The target is a eukaryotic protein with an isochorismatase-like domain. The binding site combines a helical patch with a neighbouring loop, and the binder is a 124-residue nanobody. Structures and outcomes here are all computed, so read every effect on binding as a prediction.

Target sequence: MLRSIGRLTPETTAFFVCDIQSKFAPHIHQFKNVILATNHMMNVCNELKIPIIVTEQYPKGLGHTVSELDVSKHSVFEKTKFSMFVPEVEKKLKELNTKSIVISGIESHVCVQQTSLDLLEKGYEVHLLEDAISSQFPNDRKVAIERVRQSGGFITTTSSVMLELVKDASHPNFKNVSKTLKQFQDERAQLPSSL

Starting nanobody: QVQLVESGGGLVQAGGSLRLSCAASERTDDIDAMGWFRQAPGKEREFVAAILFLLEKTDYADSVKGRFTISRDNNKNTISLQMNSLKPEDTAVYYCAAGGIDGKGSGRKRYNHWGQGTQVTVSS

Numbering runs sequentially along each chain, with no antibody scheme. Each variant is built on, and compared with, the best design so far, the incumbent.

## Asparagine at 55

The binder's L55, in CDR2, rests against target K32, L36 and E68, and its backbone hydrogen-bonds to E68. How does L55N look for binding? Poor: predicted binding deteriorates, and the model finds no reliable pose. A small polar amide probably cannot replace leucine's greasy contact with the helix.

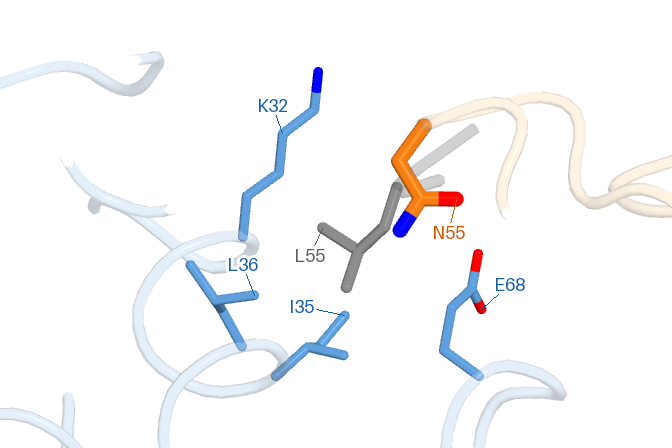
L55N (old side chain gray, new orange) is laid onto the earlier pose beside target K32, L36 and E68 (blue). Only one of the repeated predictions is pictured each time, with dashes for its possible hydrogen bonds; the text follows the consensus of the predictions, so the two can differ.

## Aspartate at 54

Next door, binder L54 touches target I35, V66 and E68. Does L54D help, hurt or do neither? It is predicted to hurt, leaving the docking uncertain. The likely trouble is a negative charge among hydrophobic residues and close to acidic E68.

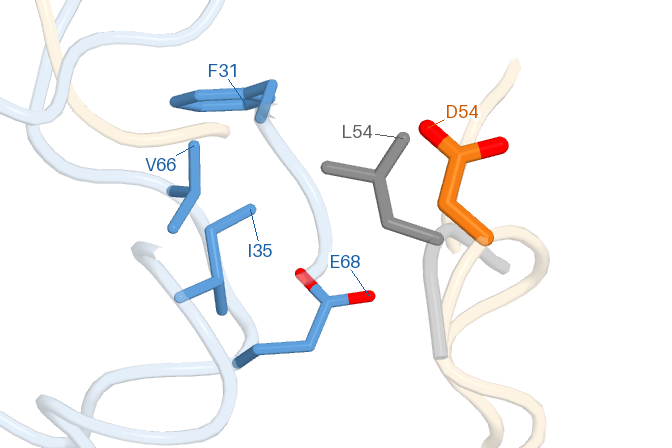
L54D is overlaid on the earlier pose near target I35, V66 and E68.

## Positions 53 and 103

Binder F53 only grazes target E68, and G103, in CDR3, only grazes H64. Does F53A+G103F strengthen the hold on the target? No, modelled binding weakens and no convincing pose emerges. Such faint contacts don't explain the loss, and either mutation could be responsible.

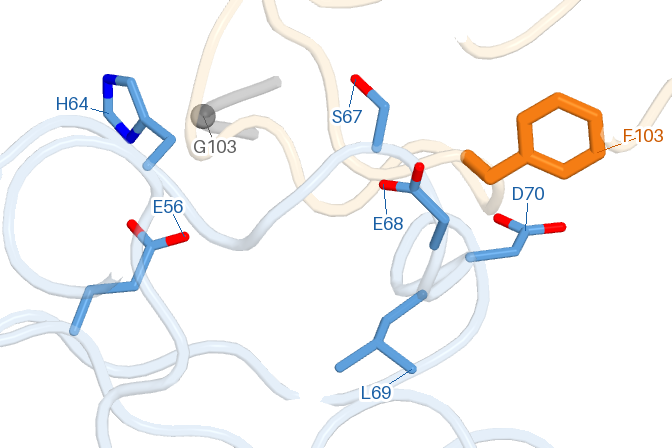
G103F is overlaid on the earlier pose near target H64, S67 and E68.

## Isoleucine at 55

L55I swaps the leucine lying against target K32 and L36 for its isomer. Does that enhance affinity, reduce it or leave it alone? It reduces predicted affinity, with no dependable pose. Isoleucine is similarly hydrophobic but branches nearer the backbone, so shape seems to matter here.

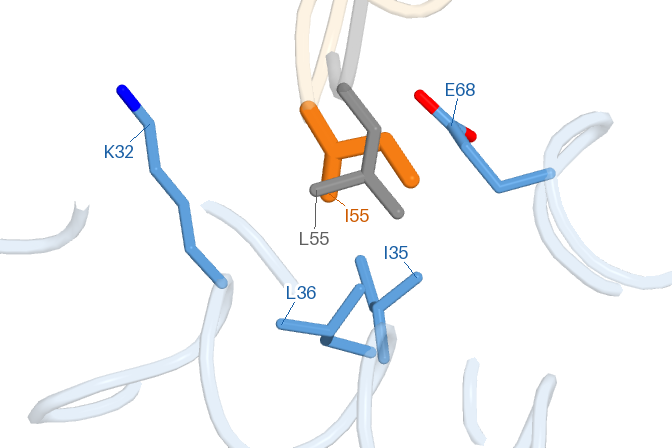
L55I is shown with target K32, I35, L36 and E68.

## Rings at 55 and 103

L55H+G103Y replaces that same leucine, along with the glycine beside target H64. Is binding lower or higher? Lower, by prediction, and the binder's placement is unclear. Losing leucine's fit is a plausible cause, though the tyrosine may contribute.

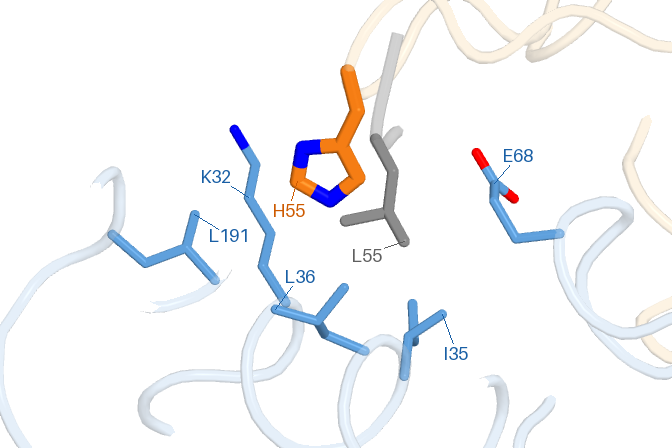
L55H is overlaid on the earlier pose near target K32, L36 and E68.

## Positions 54 and 99

Binder L54 sits on target I35, V66 and E68, while G99, in CDR3, has no steady contact. How does L54Y+G99H look? Promising: predicted binding improves, and this becomes the incumbent.

Y54 keeps leucine's contacts, reaches target P26 and F31, and hydrogen-bonds to the backbone of S22. H99 hydrogen-bonds to target S67, and binder I101 now touches K23. Tyrosine plausibly suits a hydrophobic patch with a polar rim, but the two mutations' shares of the gain cannot be separated.

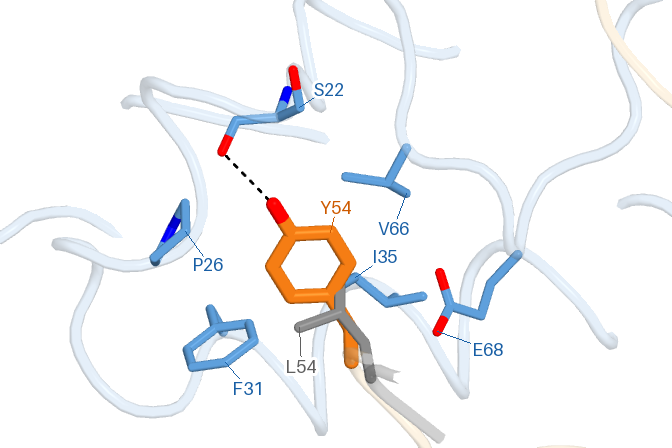
L54Y is shown with target S22, P26, F31, I35, V66 and E68.

## Positions 55 and 57

In the new incumbent, L55 also touches target I35, and binder K57 forms a salt bridge with target E187. Is L55H+K57R helpful, harmful or neutral? Very harmful in the model, which cannot settle on a pose. Arginine preserves the charge, so suspicion falls on the histidine, though neither is tested alone.

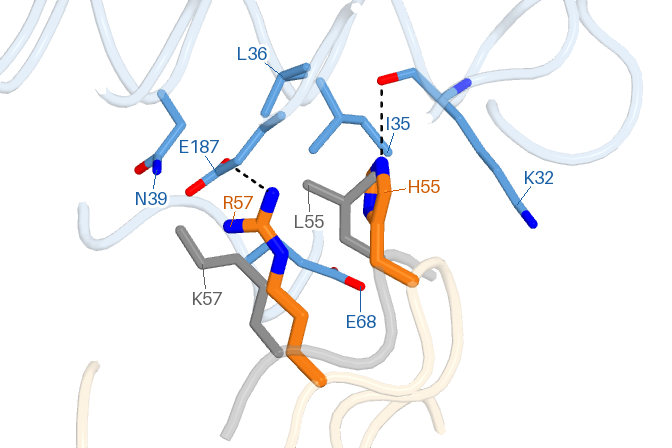
L55H+K57R is shown with target K32, L36, E68 and E187.

## Positions 32 and 56

Binder D32, in CDR1, hydrogen-bonds to the side chain and backbone of target S67, while binder E56 brushes E68. Does D32S+E56Y tighten the grip? No, predicted binding is far weaker, without a trustworthy pose. Serine may be too short to replace aspartate's bonds, or the tyrosine may be disruptive.

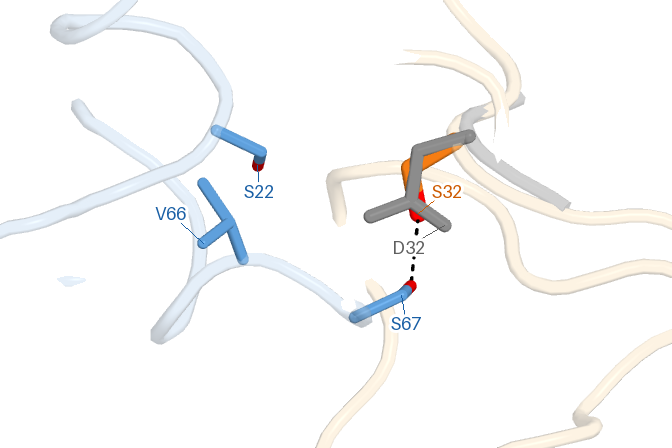
D32S is shown with target S22, V66 and S67.

## Positions 55 and 104

Binder L55 lies on the helix, and K104 leans on target H64 while forming a salt bridge with E78. Is L55F+K104R affinity-enhancing, affinity-reducing or neutral? The prediction is affinity-reducing.

R104 keeps lysine's contacts. F55 touches the same residues as leucine but loses the backbone hydrogen bond to E68, and binder Y54 shifts off target P26 and F31. The ring may be displacing CDR2, at a cost that a new salt bridge from binder D30 to target K23 doesn't cover.

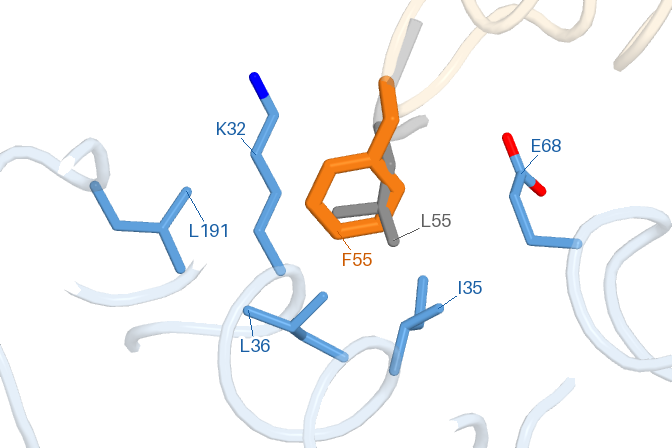
L55F is shown with target K32, I35, L36 and E68.

## Positions 52 and 103

Binder L52 lies against target S67 and E68, and G103 skims H64. Is binding higher or lower after L52N+G103D? It is computed to be lower.

N52 gains a hydrogen bond to S67, and D103 stays peripheral. Other polar contacts appear too, but binder H99 loses its bond to S67 and binder S106 leaves target S72. The new bonds may simply be replacing better ones.

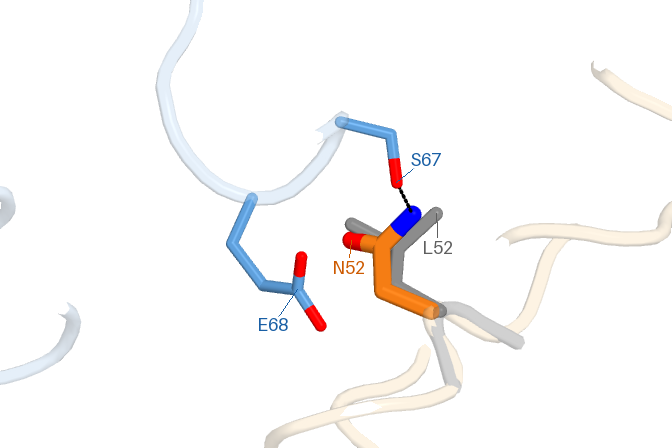
L52N is shown with target S67 and E68.

## Positions 32 and 106

Binder D32 bonds to target S67, and S106, in CDR3, hydrogen-bonds to the backbone of target S72. How does D32N+S106D look? Poor, with modelled binding deteriorating.

N32 makes only glancing contact with S22 and S67, and D106 has no steady partner. Both positions lose hydrogen bonds, so either could account for the decline.

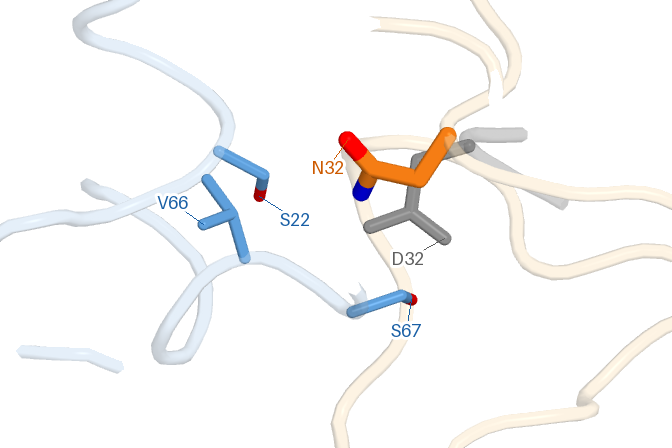
D32N is shown with target S22, V66 and S67.

## Tyrosine at 102

Binder D102, in CDR3, hardly touches target H64. Does D102Y help, hurt or make no difference? It helps greatly in the prediction and becomes the incumbent.

Y102 lies against target K60, G61 and G63, and its backbone hydrogen-bonds to H64. Binder D30 also gains a salt bridge with target K23. Glycines leave the target's backbone exposed, which probably gives a flat ring a good resting place.

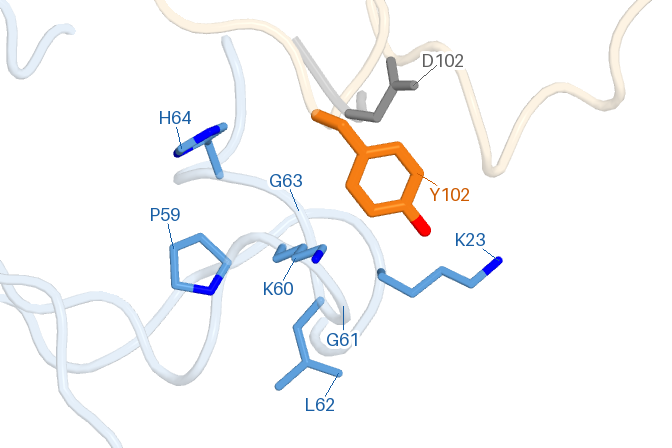
D102Y is shown with target K60, G61, G63 and H64.

## Alanine at 103

Binder G103 still only brushes target H64. Does G103A strengthen binding? No, predicted binding stays roughly where it was, and the incumbent stands. Alanine makes the same faint contact, so its methyl group appears tolerated but idle.

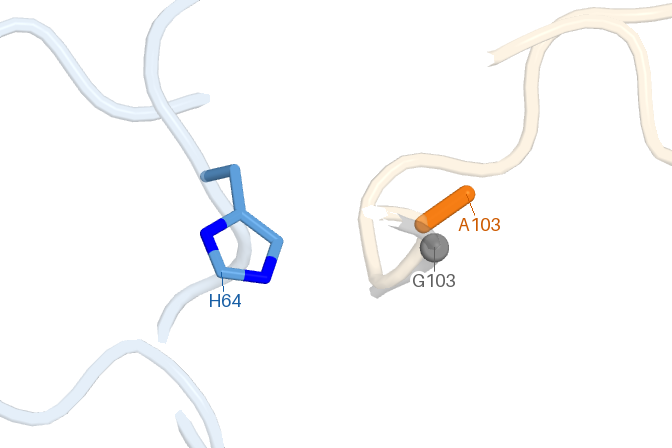
G103A is shown with target H64.

## Leucine at 53, alanine at 103

Binder F53 and G103 sit at the fringe, near target E68 and H64 respectively. Does F53L+G103A raise affinity, reduce it or leave it unchanged? It raises predicted affinity, and both mutations are carried forward.

Since G103A alone is neutral, F53L is the likely source, by itself or in combination. The contacts don't explain it: both residues remain marginal, and binder R110 loses a hydrogen bond to the backbone of target S67.

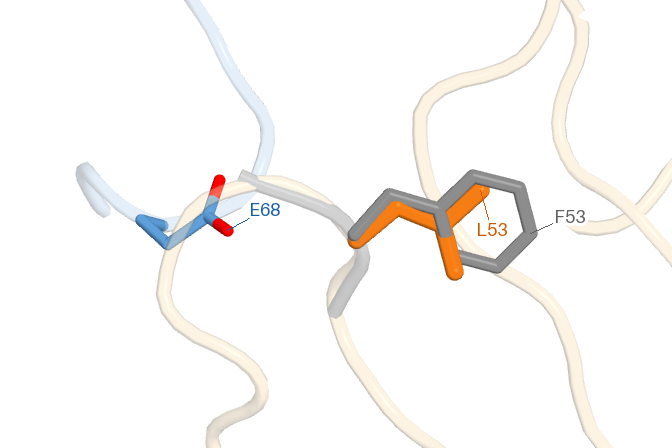
F53L is shown with target E68.

## Tyrosine at 55

Binder L55 contacts target K32, I35, L36 and E68. Is binding lower or higher after L55Y? Much lower, the model predicts.

Y55 loses L36, and the backbone hydrogen bonds from both 54 and 55 to E68 disappear, although binder S106 gains a bond to target D70. The ring probably fits too poorly to let CDR2 sit properly.

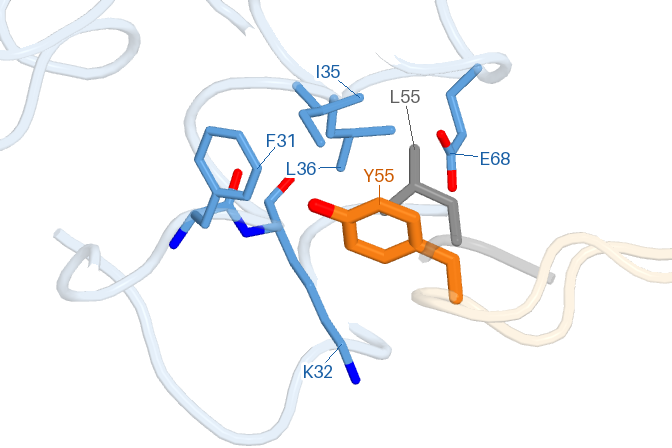
L55Y is shown with target K32, I35, L36 and E68.

## What this target wants

The best design carries F53L+L54Y+G99H+D102Y+G103A. Its predicted binding is far better than the start's, and its modelled interface is confident.

Final nanobody: QVQLVESGGGLVQAGGSLRLSCAASERTDDIDAMGWFRQAPGKEREFVAAILLYLEKTDYADSVKGRFTISRDNNKNTISLQMNSLKPEDTAVYYCAAHGIYAKGSGRKRYNHWGQGTQVTVSS

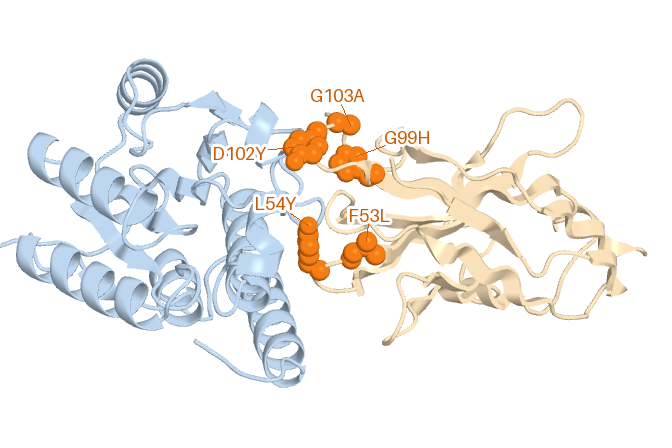
The final complex shows the target in pale blue, the binder in pale orange and the changed side chains as orange spheres.

The predictions favor a hydrophobic CDR2 seated on target I35, L36 and V66, with the backbone at binder positions 54 and 55 bonded to target E68. Position 55 wants leucine, since every variant replacing it fares worse, whether with a polar, aromatic or differently branched residue. Position 54 accepts a tyrosine that reaches target S22, a gain seen together with H99. In CDR3, the clearest improvement comes from tyrosine at 102, against target K60, G61 and G63. At the fringe, leucine at 53 and a small residue at 103 are favored.

Around target S67, the models support keeping binder D32, L52 and H99, though that evidence comes from paired mutations. The final pose also has salt bridges from binder D30, K57 and K104 to target K23, E187 and E78, respectively. The predictions argue against an acid at 54, against rings at 55, and against giving up established contacts for the sake of a new hydrogen bond.